Q: What is the target, and where does the binder sit?

A: It is a putative transcriptional regulator from Enterobacteriaceae. The site is a mostly helical surface, with aliphatic and aromatic side chains bordered by charged ones. All structures and binding effects here come from a model, so experiments could show something different.

Q: Here is the target sequence: MYLDTSNVQSLKEKLLLCAVNEFAEYGYEGARVDNIVKAAGCSKQTVYHHFGNKENLFIEVLEYTWNDIRQKEKALDFSDLPPQKAIEKIIDFTWDYYIANPWFLKIVHSENQSKGVHYAKSQVS

And here is the starting minibinder, with 67 residues and three helices: MTLREEMRELAKEVMDEAEEKGLSGKEVIFIDLEKLPKIQPTMEEAKEAFAVMKQALKEEQAKRAAQ

A model of the two together, with the target as the first chain:
């Protein structure tokens, strides 16, 4: 389990985080909606209501994944830094992020093995 | 193209962009994470790419300071 889902207010968000854990652990092909709904404490009907299907759920997971790192990067303060130091700070942040969030590269790697089909769909929208 | 060559090119591009736009404050400086290596890396590939990019940035900064 990569993300703690126990203190989440929204059922949709809880489903999304449970999905992150499942996709990170098993990849897109190995991930099971049954495991996701069991972890979230709801039914497959709830998943279909919020996300439509497994593929759309994974697209939402990809969007969550990239948004999480980008929002944290935007919180960095570059005031009084010359350009080279600001860029180094972003690189150091990104490495620290990968260490703290091992699920991130697992999700990204799962998309690459699908030949980018899911990523292309998420960017078109 | 080798990882080292790609990181040197990226370092020049990012430094050019930073100098052109005048970086200050948290809303001005921004590297899109999708500009990091063209392939989406494993942890080991990311470690190497980041080390090579930091060295490339240091070399590029020294080159520009000498001019």
């Amino acid at each position: 389990m990569y993300l703690d889902t126990s203190n989440v207010q929204s059922l949709k968000e809880k489903l999304l985080l449970c999905a992150v854990n499942e996709f990170a652990e098993y990849g897109y092909e190995g991930a099971r909606v049954d495991n996701i709904v069991k972890a979230a404490g709801c039914s497959k009907q709830t998943v279909y209501h919020h996300f439509g299907n497994k593929e759309n759920l994974f697209i939402e997971v990809l969007e969550y994944t990239w948004n999480d790192i980008r929002q944290k990067e935007k919180a960095l303060d570059f005031s009084d830094l010359p350009p080279q130091k600001a860029i180094e700070k972003i690189i150091d942040f990104t490495w620290d992020y990968y260490i703290a969030n091992p699920w991130f590269l697992k999700i990204v790697h799962s998309e690459n093995q699908s030949k980018g089909v899911h990523y292309a769909k998420s960017q078109v929208s | 193209m080798t990882l080292r060559e790609e990181m040197r090119e990226l370092a020049k591009e990012v430094m050019d962009e930073a100098e052109e736009k005048g970086l200050s404050g948290k809303e001005v400086i921004f590297i899109d994470l999708e500009k990091l290596p063209k392939i989406q890396p494993t942890m080991e590939e990311a470690k190497e790419a980041f080390a090579v990019m930091k060295q490339a940035l240091k070399e590029e900064q020294a080159k520009r300071a000498a001019q």

Each mutant is built on, and compared with, the best so far, the working design. What do binder changes F30M, Q40A and M53L do?

A: Predicted binding is stronger, and this becomes the working design. In helix 2, M30 lies against target R70, whereas F30 met E73 and K74. Loop residue A40 gives up glutamine's contact with target V108 and hydrogen bond to N112, while L53 in helix 3 stays on target I91. The binder shifts, bringing its P37 onto target L105 and its P41 onto target H109. That packing may outweigh the lost bond, but no single change can be credited.

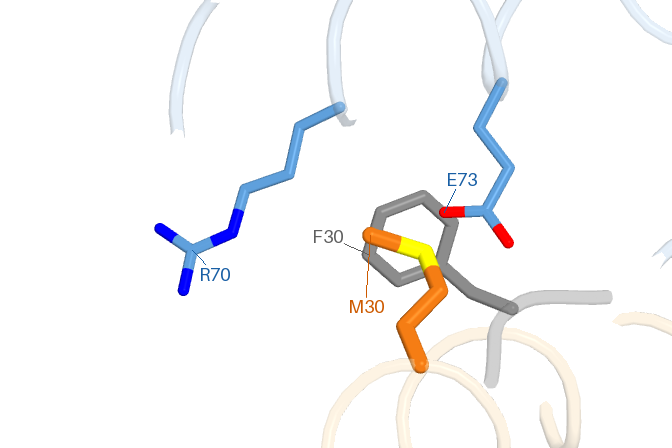
F30M near target R70 and E73, with the old binder overlaid on the new pose, the old side chain gray, the new orange and target residues blue. In every panel, a dashed line is a polar contact in that particular model; a bond that most other predictions lack is treated as absent in the text.

Q: What about L23H and L57Y?

A: The mutant is far less likely to bind, by the model, which cannot place it reliably. L23 in helix 2 grazed target F78, and L57 in helix 3 rested on target I87. Polar histidine and bulky tyrosine may suit those hydrophobic neighbours poorly.

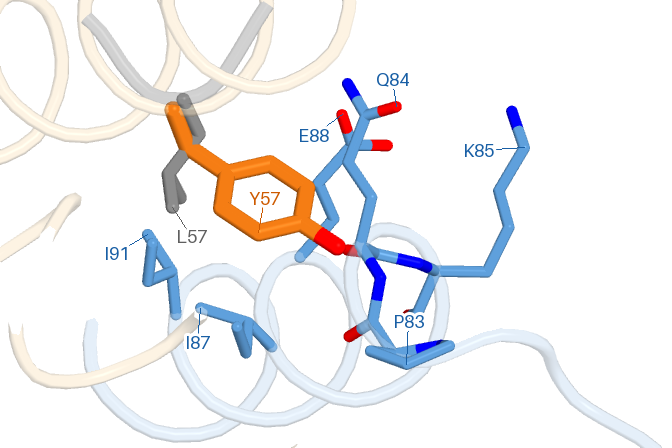
L57Y overlaid on the earlier pose, near target Q84, I87 and I91.

Q: And K54E with L57V, in helix 3?

A: Computed binding goes down. K54 lay against target I91 and formed a salt bridge with D92. Glutamate loses both and sits near target E88, which probably repels it. The shorter V57 still reaches target I87 and adds Q84, so the charge reversal is the likelier cause.

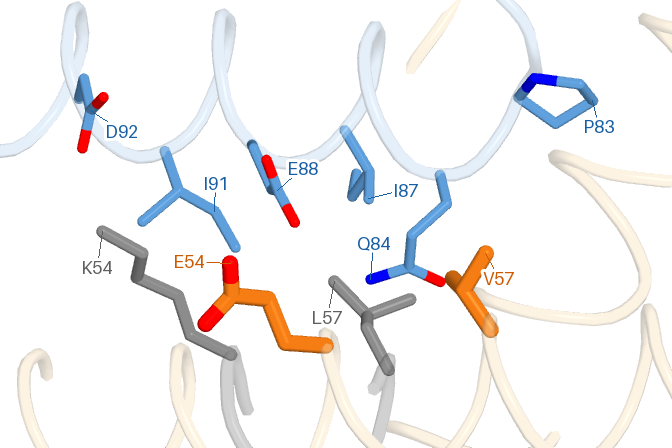
K54E and L57V with target I87, E88, I91 and D92.

Q: How do K26A, D32N and L33I fare in helix 2?

A: Predicted affinity decreases. A26 gains a contact with target F78, and position 32 has no lasting partner either way. L33 sat against target I90, but isoleucine only brushes I90 and T94. Branching nearer the backbone may spoil the fit.

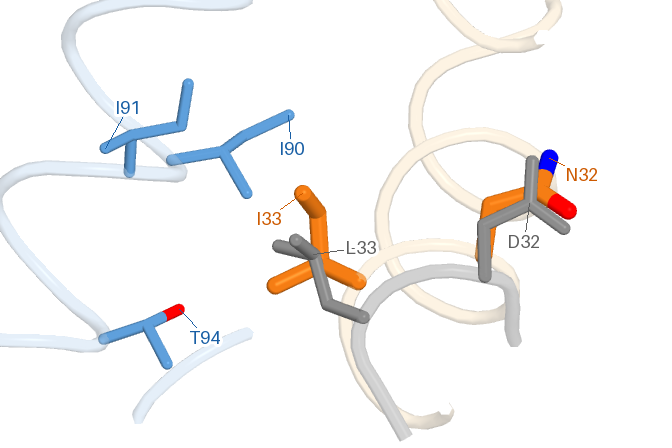
L33I and D32N with target I90, I91 and T94.

Q: What happens with A18L and Q61N?

A: Predicted binding is about the same, so the working design stays. In helix 1, L18 keeps alanine's contact with target P83 and adds I87, but binder L57 loses I87. In helix 3, N61 stays on target Q84 and adds a hydrogen bond. The gains and loss may cancel.

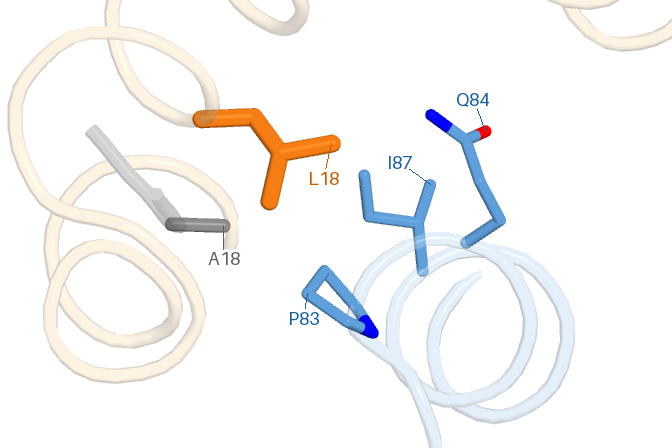
A18L beside target P83, Q84 and I87.

Q: What of M15V, L23A and L53Y?

A: Computed binding drops sharply, with no dependable pose. M15 in helix 1 touched target I87, L23 skimmed target F78, and L53 met target I91. Shortening the first two could remove hydrophobic contact, while tyrosine could crowd the third site.

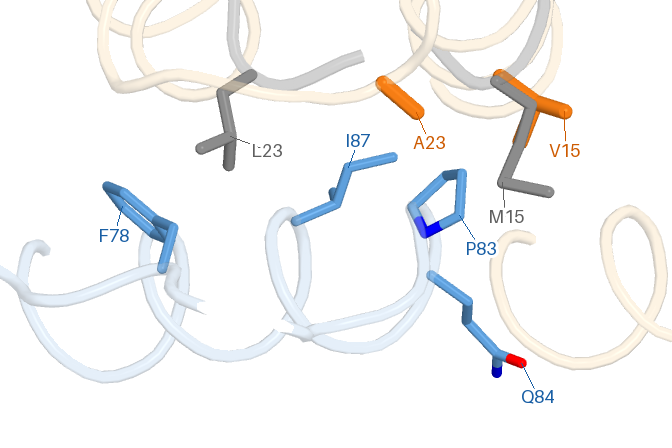
L23A and M15V overlaid on the earlier pose, near target F78, P83 and I87.

Q: And P37K, P41D and A46G?

A: This mutant is predicted to bind far more weakly, and its placement is uncertain. P37 in helix 2 covered target L105 and V108, loop residue P41 met target H109, and A46 in helix 3 touched target Y98. Charges may be poor substitutes for nonpolar proline rings, and glycine tends to loosen helices.

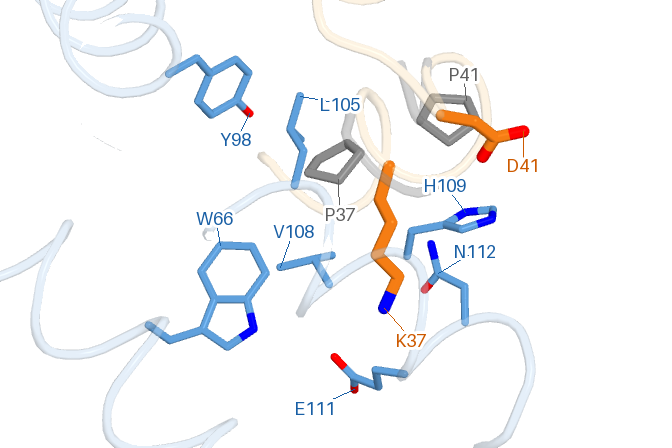
P37K and P41D overlaid on the earlier pose, near target L105, V108 and H109.

Q: How about P37I with F50L?

A: Predicted affinity decreases greatly, and no trustworthy pose emerges. F50 in helix 3 nestled among target I91, T94, W95 and Y98, a space leucine probably fills less well. Replacing the proline beside target L105 and V108 may also contribute.

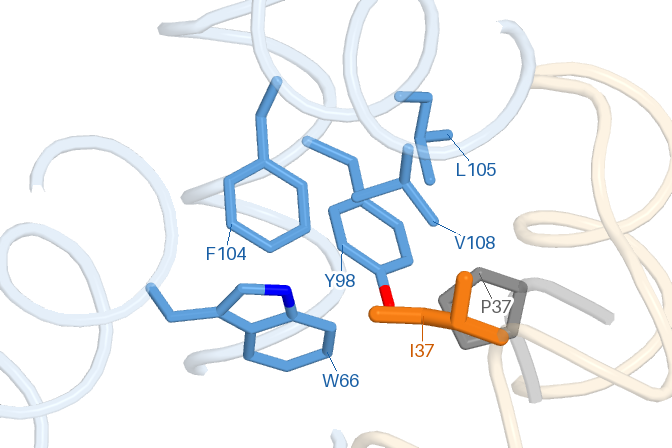
P37I with target W66, L105 and V108.

Q: What do V28S and K38A do in helix 2?

A: Computed binding goes up, and both changes enter the working design. Position 28 has no stable target contact before or after, and position 38 still only grazes target N112, so their own contacts do not explain it. The effect may be indirect, since binder A18, M30 and L33 gain contacts with target I87, F78 and I91, respectively.

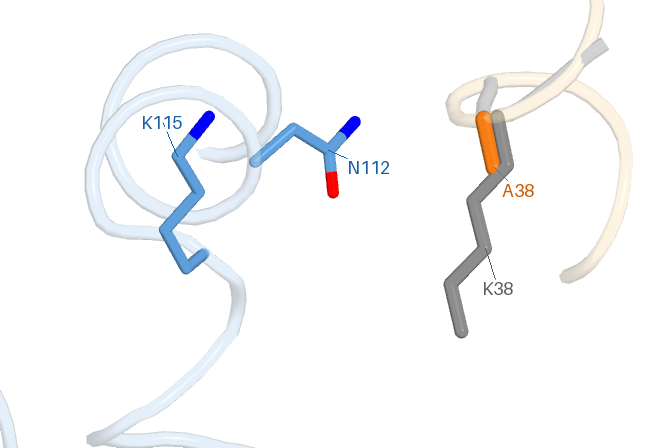
K38A near target N112 and K115.

Q: What about I29M, E34D and L53P?

A: Predicted binding is much weaker, and the model settles on no clear arrangement. I29 and L53 rested on target I90 and I91. E34 in helix 2 lay against target W66 and paired with R70, despite the like charge of nearby E73. Aspartate may be too short for that salt bridge, and proline probably disrupts helix 3.

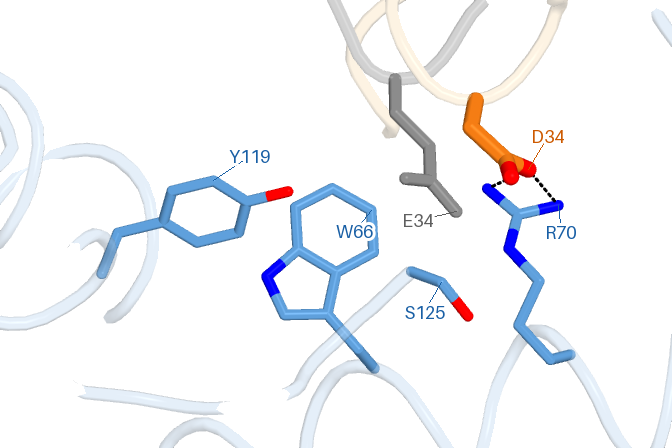
E34D with target W66, R70 and Y119.

Q: And L33F, P41D and L53F?

A: By the model, binding becomes far less likely, and the new contacts cannot be trusted. Both leucines touched target I91, with L33 also on I90, so aromatic rings may overfill this region. Aspartate also replaces the proline that leaned on target H109.

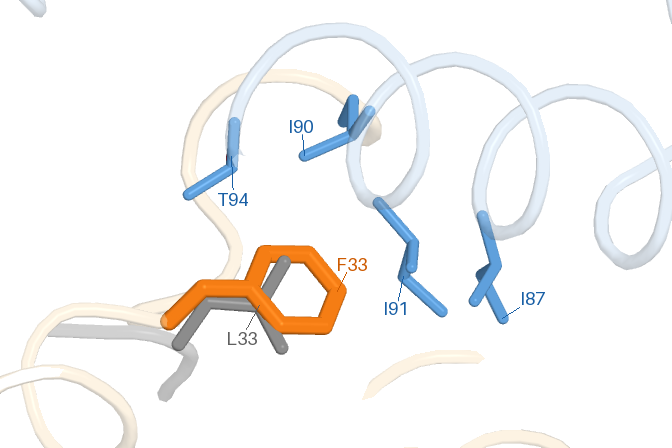
L33F among target I87, I90, I91 and T94.

Q: What comes of K26A, M30F and A38K?

A: Predicted affinity increases, making this the working design. K26 touched target F78 and hydrogen-bonded to the backbone of K74, whereas A26 tucks against target P83 and I87. The restored F30 keeps methionine's contacts with target E73, F78 and I90 and adds L76. Position 38 still just brushes target N112. Better hydrophobic fit may explain the gain, although binder L33 leaves target I90 and I91. K26A also appears in an earlier, rejected mutant, so its company seems to matter.

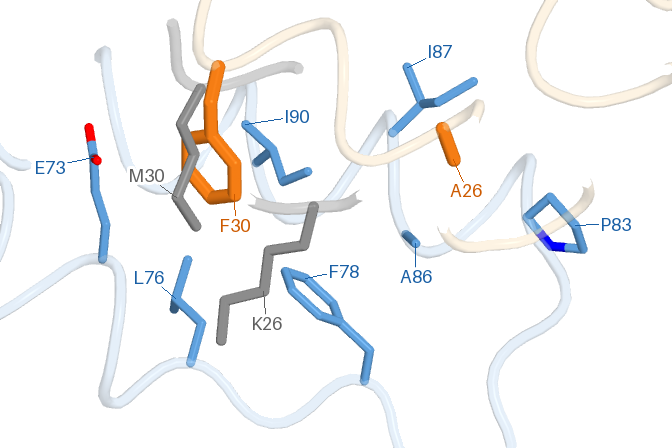
M30F and K26A with target L76, F78, P83, I87 and I90.

Q: How do A26W and E34W fare?

A: Computed binding falls steeply, leaving no reliable pose. Tryptophan may not fit where alanine sat against target P83 and I87, and at position 34 it cannot form the salt bridge to target R70.

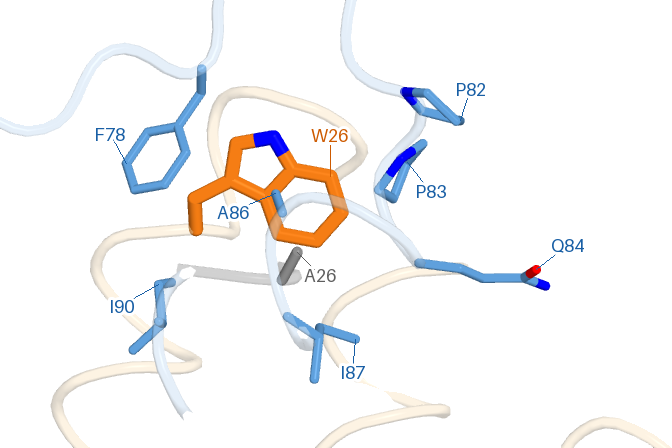
A26W overlaid on the earlier pose, near target F78, P83 and I87.

Q: What about E27P, F30Y and K47L?

A: The mutant is predicted to bind much more weakly, with its position unresolved. E27 lay on target F78 and K47 on target W95. Proline may distort helix 2, and tyrosine adds a hydroxyl where F30 met the nonpolar target residues L76, F78 and I90. Any of the changes could be responsible.

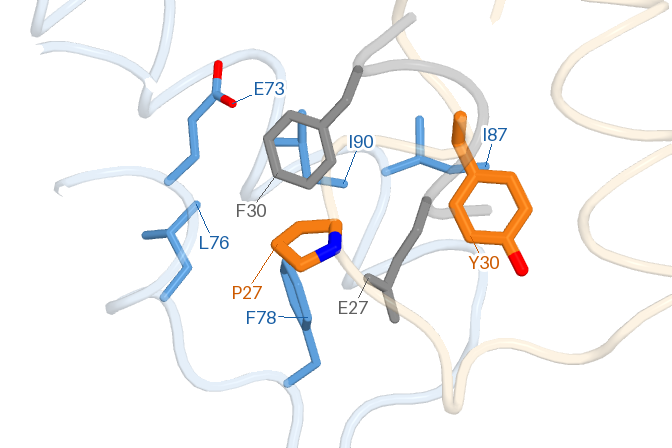
F30Y and E27P overlaid on the earlier pose, near target L76, F78 and I90.

Q: And G22R, L36M and A46L?

A: Predicted binding is far weaker. Loop residue R22 meets target P83 more fully than glycine did, position 36 still skims target Y98, and L46 adds target L105 to alanine's contact with Y98. However, binder M15, L23 and A26 lose target Q84, F78 and P83, respectively. The added bulk may unseat that end of the interface.

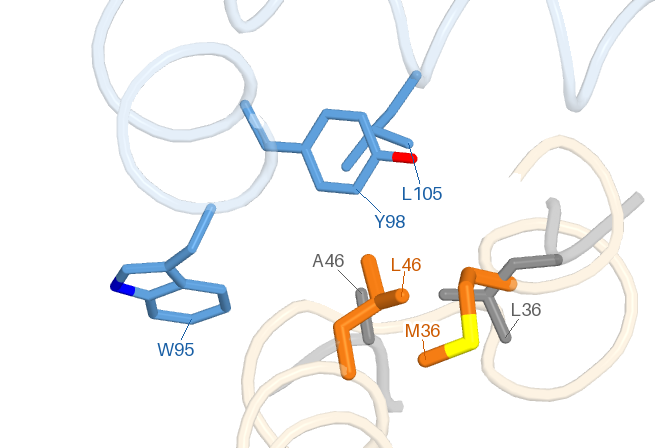
A46L and L36M with target W95, Y98 and L105.

Q: What do V14M, L33V and Q61N do?

A: Predicted affinity decreases sharply. Position 14 stays on target I87 and N61 adds a hydrogen bond to target Q84, but V33 scarcely reaches target T94, where leucine rested. The binder shifts, taking A26 off target P83 and I87, and E27 off target F78. The short, branched valine is a plausible cause, though it is not tested alone.

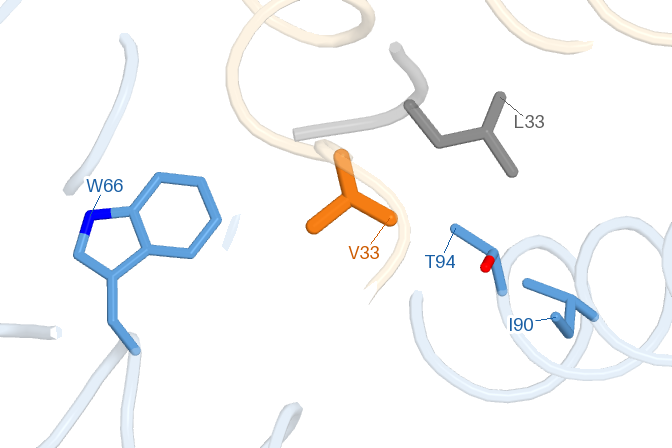
L33V near target W66, I90 and T94.

Q: Which design is best overall?

A: The one carrying K26A, V28S, Q40A and M53L, with F30 and K38 back as they began. It is predicted to bind far more tightly than the start, through a confidently modelled interface.

Its sequence is: MTLREEMRELAKEVMDEAEEKGLSGAESIFIDLEKLPKIAPTMEEAKEAFAVLKQALKEEQAKRAAQ

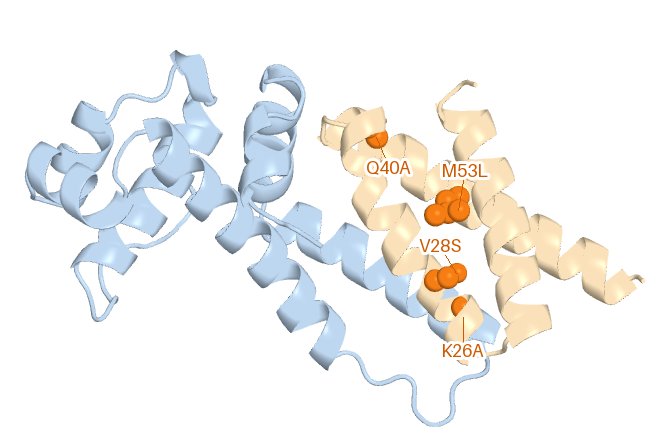
The final complex, with the target pale blue, the binder pale orange and side chains that differ from the start as orange spheres.

Q: So what does this target want from a binder?

A: The predictions favor closely fitted hydrophobic packing. Binder F50 and M43 cover the patch around target W95 and Y98, while binder F30 sits against target L76, F78 and I90. Aliphatic side chains at binder positions 14, 29, 33, 53 and 57 follow the target helix from I87 to T94, with leucine favored at the last three. Small alanines suit binder positions 26 and 46, and prolines suit 37 and 41. Opposite charges complete the fit, pairing binder E34 with target R70 and binder K54 with target D92.

Because the changes come in groups, each preference is an inference. Together, the predictions argue against breaking those salt bridges, enlarging those alanines, swapping those leucines for aromatic or beta-branched residues, replacing the prolines with charges, or adding proline or glycine within the helices.